Designing a nanobody against an Erwiniaceae carrier domain

A serine set between an aspartate and a leucine, at the start of a helix, marks the binding site on this carrier domain-containing protein from Erwiniaceae. The binder is a nanobody with three variable loops, CDR1 to CDR3. All structures and outcomes here are computed by a prediction model, and real binding may differ.

Target sequence: MIDIINTFVERNTGHQYNNDLLTMNVYDAGLDSLLLVGLIVELEANSGKILPEDKLEKMISEDFTFGEIINAFSE

Starting nanobody: EVQLVESGGGLVQPGGSLRLSCAASGRTDGIKAMGWYRQAPGKGRELVAGILVRRGYAGYADSVKGRFTISRDNAKNTLYLQMNSLRPEDTAVYYCAFLKNVRAWFREESIAYWGQGTLVTVSS

Modelled complex:
Amino acid sequence: MIDIINTFVERNTGHQYNNDLLTMNVYDAGLDSLLLVGLIVELEANSGKILPEDKLEKMISEDFTFGEIINAFSE
Amino acid sequence: EVQLVESGGGLVQPGGSLRLSCAASGRTDGIKAMGWYRQAPGKGRELVAGILVRRGYAGYADSVKGRFTISRDNAKNTLYLQMNSLRPEDTAVYYCAFLKNVRAWFREESIAYWGQGTLVTVSS
Repeated sequence: MIDIINTFVERNTGHQYNNDLLTMNVYDAGLDSLLLVGLIVELEANSGKILPEDKLEKMISEDFTFGEIINAFSE
Repeated sequence: EVQLVESGGGLVQPGGSLRLSCAASGRTDGIKAMGWYRQAPGKGRELVAGILVRRGYAGYADSVKGRFTISRDNAKNTLYLQMNSLRPEDTAVYYCAFLKNVRAWFREESIAYWGQGTLVTVSS
């Protein structure tokens, strides 16, 4: 999953953060709200897991790290 | 039900500016996000800009970043798109959309409410 996120972030911001990504806030990496929702939809498609809507809303409205987003898919 | 009416489209020269408005009437409870889409002649409809209702966080397609600004007036239930530095490729019918689910930004068939569209033509 981290490889998918690194590819998405590089494609949309030009930066490669590798493992540093896990502790970064998603908006500090240069994503905006459209990109963040687009990333989560891509992760849902890749994993086959659809997050509850209230969880998604919390993740896009609060200071989540990429590590915390990955953990939401491990439940 | 929500009804959406766009306005502010027109003919403008390259480098010019327009401000689109989307007035909502009816009950807007349960709306989670809003967006502007555009459809150029012979092309599919594309998301241009979006805004979250709860926190007002905005996002933009790469093709319009730095030129377009989405905003809203909560008191009037009105969504805006300020378009600056317009280019011929911005010529399209622009639609506003109100979404009950933020995922619908990327799933147009799931969008709850659409406006009728307003034409923007950028030509010298």

Residues are numbered sequentially along each chain, without an antibody numbering scheme. Each round mutates the parent sequence, the best nanobody so far, and is judged against it.

Q: What does Y57R, in CDR2, do?

A: The mutant is more likely to bind, by the model, and becomes the parent sequence. Like the tyrosine, Arg57 rests against target Tyr27 and Ser61, with a backbone hydrogen bond to Ser33. It adds a hydrogen bond to the Ser61 backbone and a salt bridge to Asp63, while binder Arg54 pairs with target Glu62. Positive charge seems to suit this acidic loop.

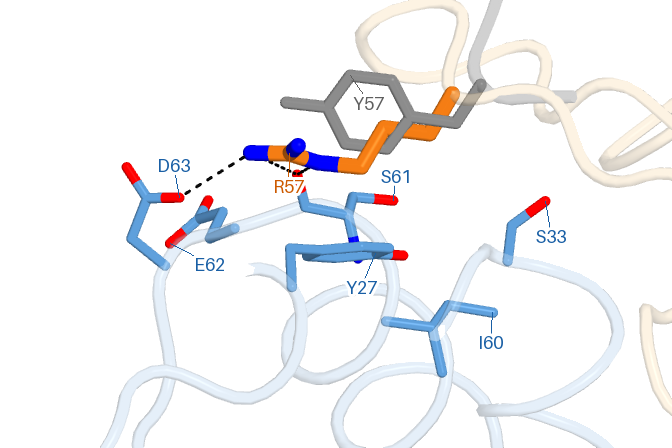
Y57R near target Tyr27, Ser61 and Asp63, with the old side chain gray, the new one orange and target residues blue. Here and below, any dashes link polar atoms that lie close in one sampled model; the text goes by what most predictions agree on, which may be fewer bonds.

Q: How does G59Y, also in CDR2, fare?

A: By the model, binding is far less likely. The backbone of Gly59 hydrogen-bonds to target Ser33, and tyrosine may disturb this close approach. The mutant has no reliable placement, so the cause is uncertain.

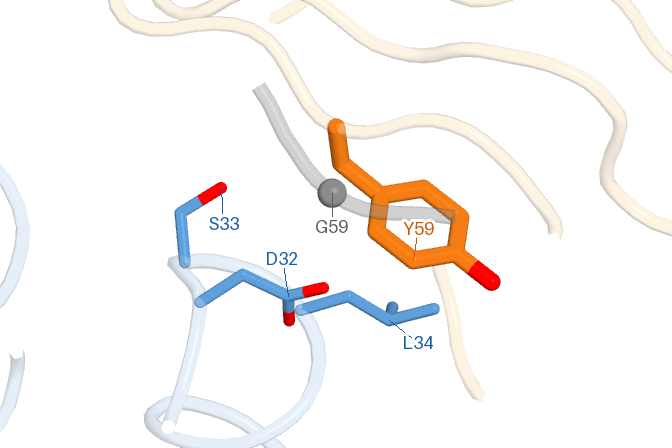
G59Y beside target Asp32, Ser33 and Leu34.

Q: What follows from R103Y in CDR3?

A: The model rates it less likely to bind. Tyr103 keeps a hydrogen bond to the target's Leu51 backbone and lies against more residues, but salt bridges to Glu44 and Glu53 give way to a neutral hydrogen bond with Glu44. The lost charge probably outweighs the extra packing.

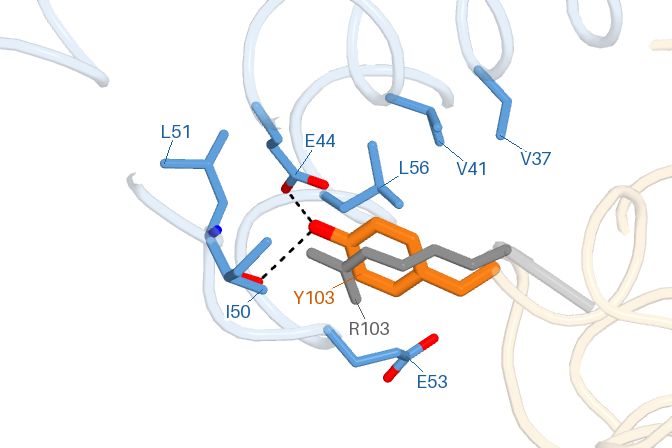
R103Y among target Val41, Glu44, Glu53 and Leu56.

Q: What about R55S in CDR2, with V102P and F106Y in CDR3?

A: Predicted binding becomes more likely, and all three enter the parent sequence. Ser55 still touches target Ser61. Pro102 keeps the valine's contacts with target Val37 and Ile60, loses Leu56, and may stiffen the loop. Tyr106 stays against target Val37 and Gly38, and its hydroxyl allows a hydrogen bond to the Leu34 backbone. Binder Lys32 loses its salt bridge to target Glu57. No single mutation can be credited.

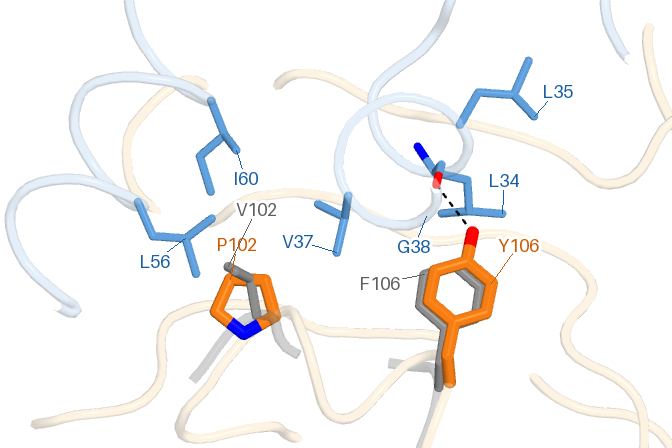
F106Y and V102P near target Leu34, Val37, Gly38 and Ile60.

Q: How do G59N and Y106S work together?

A: This pair is much less likely to bind, by the model, which cannot place it with confidence. Serine lacks the ring that covered target Val37 and Gly38, and asparagine may disrupt the backbone bond to Ser33. Either could be responsible.

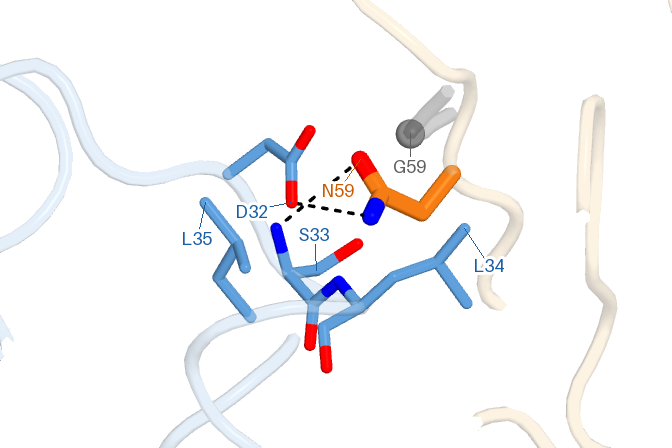
G59N near target Asp32, Ser33 and Leu34.

Q: What happens with R57S, R103L and Y106N?

A: The modelled chance of binding falls sharply, and no dependable complex emerges. The mutations remove the side chains that met target Tyr27, paired with Glu44 and reached the Leu34 backbone. Their separate costs are unknown.

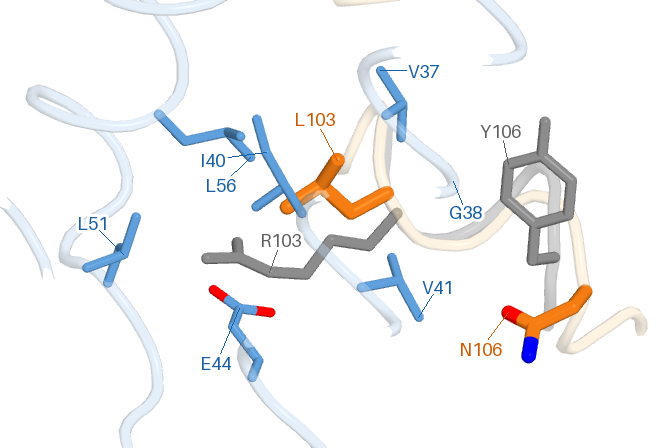
R103L and Y106N, overlaid on the parent's pose, near target Val37, Val41 and Glu44.

Q: What is the effect of S55R, R57F and P102Y?

A: Binding is far less likely, by the model. Arg55 adds a hydrogen bond to the target's Ser61 backbone, Phe57 stays on Tyr27, and Tyr102 extends to Leu56 and Glu57. However, binder Ala58 and Gly59 lose their bonds to target Ser33, and binder Asn101 loses its bond to target Glu53. The added bulk may shift both loops.

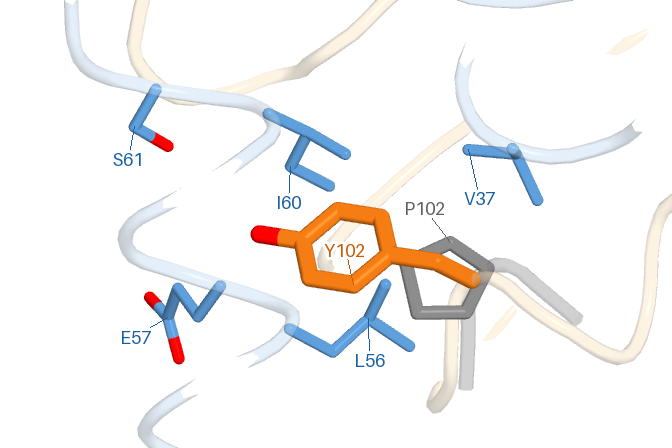
P102Y beside target Val37, Leu56, Glu57 and Ile60.

Q: Where do G50A, G59I and Y106I lead?

A: They give a design the model finds far less likely to bind and cannot position reliably. Gly50, in CDR2, only grazed target Ser33 and Leu34. Branched isoleucine may strain the backbone at 59, and at 106 it lacks the hydroxyl for bonding to target Leu34, but neither effect is isolated.

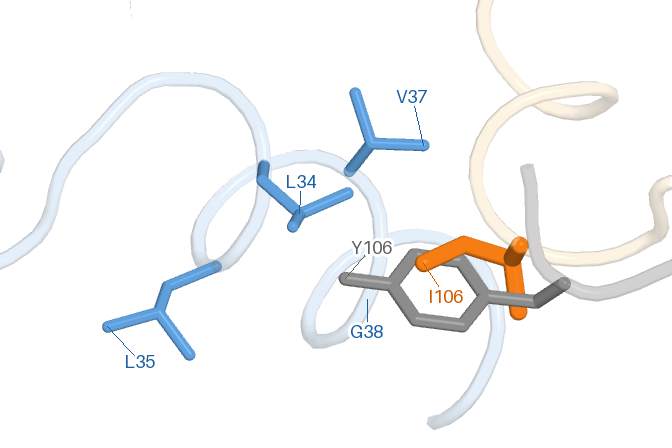
Y106I near target Leu34, Val37 and Gly38.

Q: What does L52F, in CDR2, change?

A: The design is about as likely to bind as before, by the model, and the parent sequence stays. Phe52 keeps the leucine's contact with target Ile60 and swaps Ser33 for Glu57. Gains elsewhere, including binder Lys32's salt bridge to target Glu57, seem to offset lost packing by binder Pro102 and Trp105.

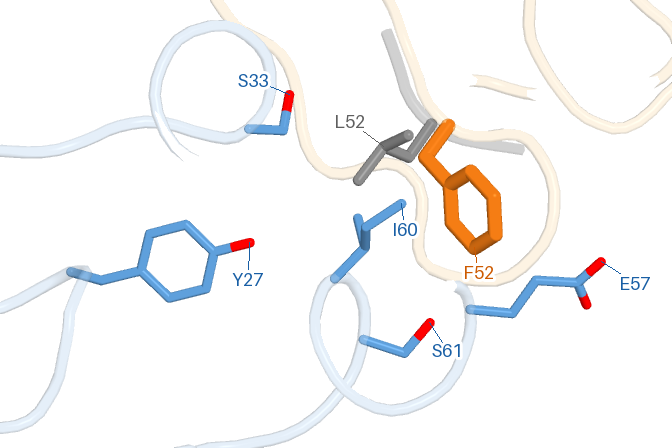
L52F near target Ser33, Glu57 and Ile60.

Q: How do G50R, R54Y and G59Y fare in CDR2?

A: Predicted binding is much less likely, with no trustworthy arrangement of the chains. Two glycines near target Ser33 become bulky, and the arginine against target Glu57 loses its charge. G59Y was already costly alone, so little can be said of the other two.

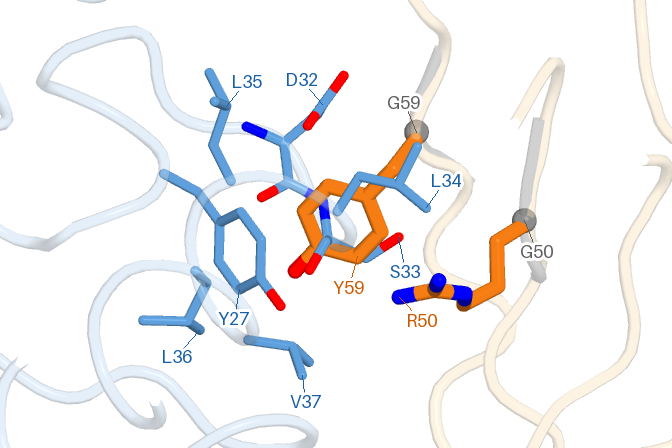
G59Y and G50R, overlaid on the parent's pose, near target Asp32, Ser33 and Leu34.

Q: What comes of K32R in CDR1?

A: The modelled likelihood of binding is essentially unchanged, so the lysine stays. Both side chains are positive and only brush target Glu57. A new backbone-to-backbone bond between binder Ala58 and target Ser33 brings no clear benefit.

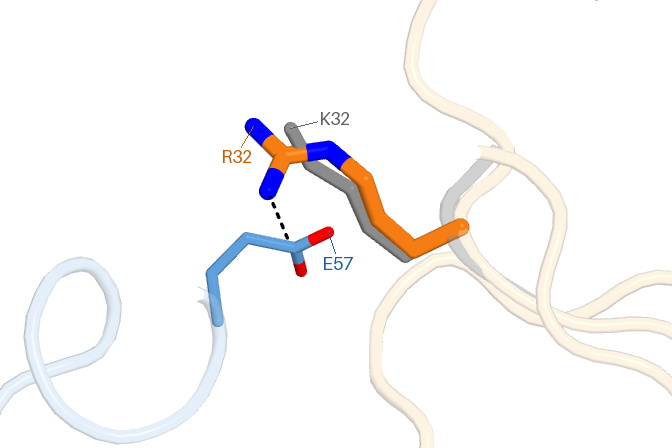
K32R beside target Glu57.

Q: And K32R combined with L52F?

A: Together they are far less likely to bind, by the model, though each was neutral alone. Arg32 now pairs with target Glu53, and Phe52 lies against Ser33, Val37 and Ile60. Binder Arg57 and Gly59 lose their backbone bonds to target Ser33, suggesting that the pair displaces CDR2.

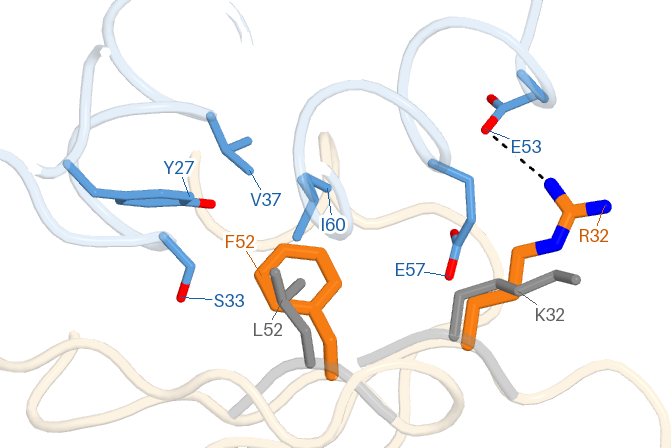
L52F and K32R near target Ser33, Val37, Glu53 and Ile60.

Q: What about K32R with G50N and A58D in CDR2?

A: The model makes this variant less likely to bind. Arg32 pairs with target Glu53, Asn50 hydrogen-bonds to Ser33 and touches Leu34, and Asp58 adds a backbone bond to Ser33. Binder Trp105 loses contact with that serine, but the mostly enriched contacts do not explain the decline.

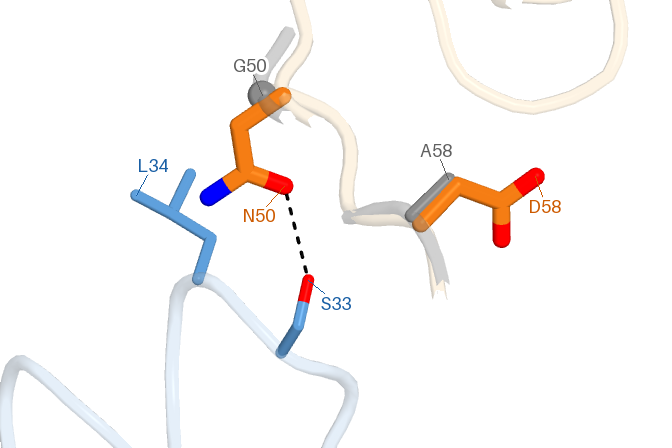
A58D and G50N beside target Ser33 and Leu34.

Q: What results from R57M and G59S, with N101L in CDR3?

A: Binding becomes much less likely in the model, and the pose is uncertain. Methionine removes a charge near the acidic loop, serine alters a position bonded to target Ser33, and leucine cannot reproduce the asparagine's hydrogen bond to target Glu53. Any of these may contribute.

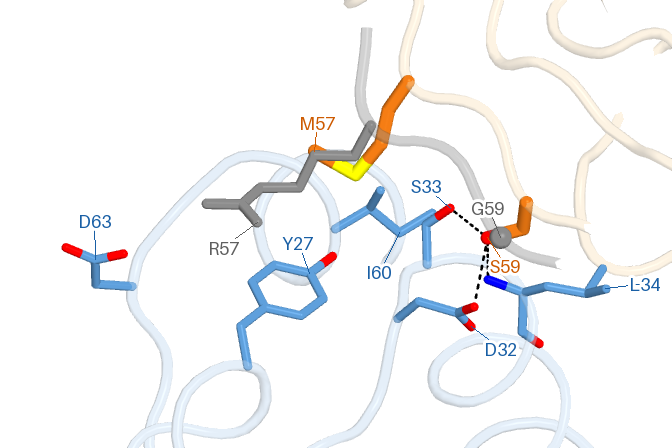
R57M and G59S near target Tyr27, Ser33 and Asp63.

Q: How does R103Y fare in the current parent sequence?

A: It is far less likely to bind, by the model. Tyr103 contacts target Ile40, Val41 and Leu56 and hydrogen-bonds to Glu44. This time both the Glu44 salt bridge and the bond to the Leu51 backbone disappear, which may explain the larger penalty.

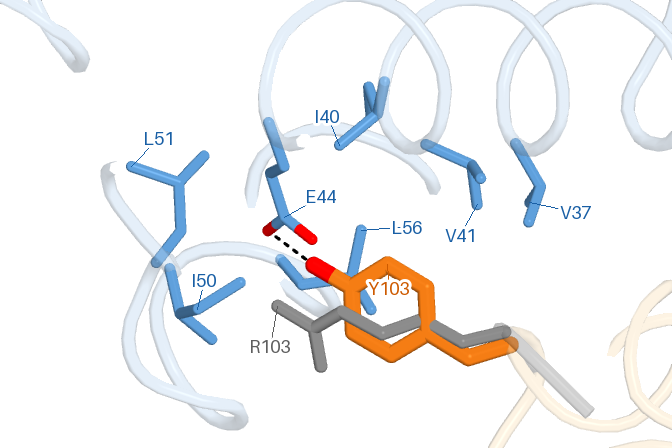
R103Y among target Ile40, Val41, Glu44 and Leu51.

Q: What do L52D and G59F do in CDR2?

A: By the model, this design is more likely to bind, and it becomes the parent sequence. Asp52 keeps contact with target Ile60 but leaves Ser33, while Phe59 settles against target Asp32 and Leu34. Binder residues 57 to 59 give up their backbone bonds to target Ser33, and binder Tyr60 its bond to target Asp32. In return, binder Lys32 pairs with target Glu57 and binder Arg54 hydrogen-bonds to target Ser61.

The loop appears to trade backbone bonds for aromatic packing. The contrast with G59Y could reflect the missing hydroxyl, the partner mutation or the changed parent sequence, since neither mutation is tested alone.

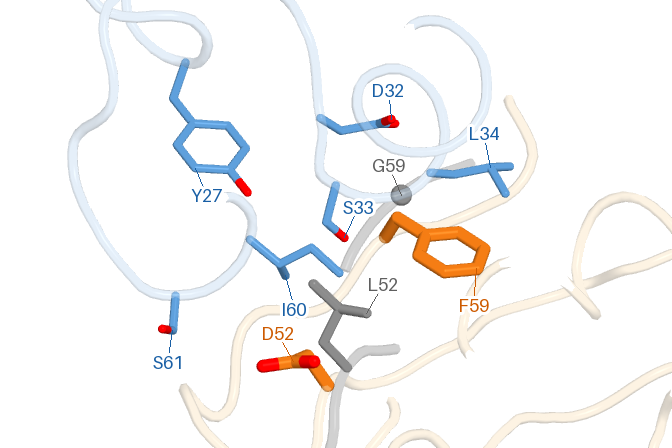
G59F and L52D near target Asp32, Ser33, Leu34 and Ile60.

Q: What does R103Y do in this background?

A: The predicted chance of binding drops steeply. Tyr103 retains packing on target Val41 and Leu56 and hydrogen-bonds to Glu44, but the salt bridge and the Leu51 backbone bond are lost. Binder Pro102 also leaves target Leu56. Arginine's charge and reach again appear to matter.

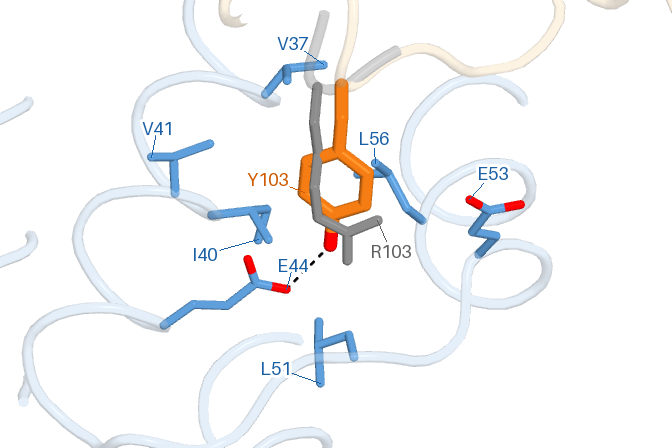
R103Y near target Val41, Glu44, Leu51 and Leu56.

The best design carries L52D, R55S, Y57R, G59F, V102P and F106Y. By the model, it is far more likely to bind than the starting nanobody, and its interface is confidently predicted.

Final sequence: EVQLVESGGGLVQPGGSLRLSCAASGRTDGIKAMGWYRQAPGKGRELVAGIDVRSGRAFYADSVKGRFTISRDNAKNTLYLQMNSLRPEDTAVYYCAFLKNPRAWYREESIAYWGQGTLVTVSS

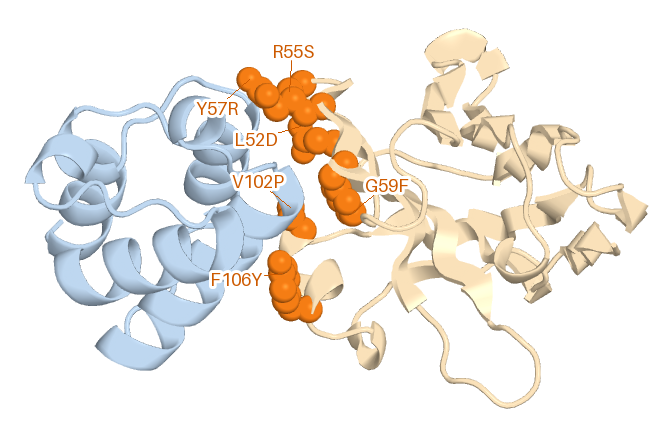
The final complex, with the target pale blue, the binder pale orange and side chains that differ from the start as orange spheres.

The predictions favor a binder that covers the target's hydrophobic helix surfaces and meets the surrounding acids with positive charge. The clearest preferences are arginine at binder position 103, reaching target Glu44 and the Leu51 backbone, and arginine at 57, between target Tyr27 and Asp63. Binder Lys32 and Arg54 add salt bridges to target Glu57 and Glu62, and binder Asn101 supplies a polar partner for target Glu53.

On evidence from combined mutations, the model also favors tyrosine at binder position 106 over target Leu34, Val37 and Gly38, a compact proline at 102 against target Leu56 and Ile60, and phenylalanine at 59 together with aspartate at 52. It disfavors tyrosine at 103 or 59, the K32R and L52F pairing, and every tested combination that removes the ring at 106. Losing backbone bonds to target Ser33 is tolerated only in the design where Phe59 packs alongside it, and extra contacts alone do not make predicted binding more likely.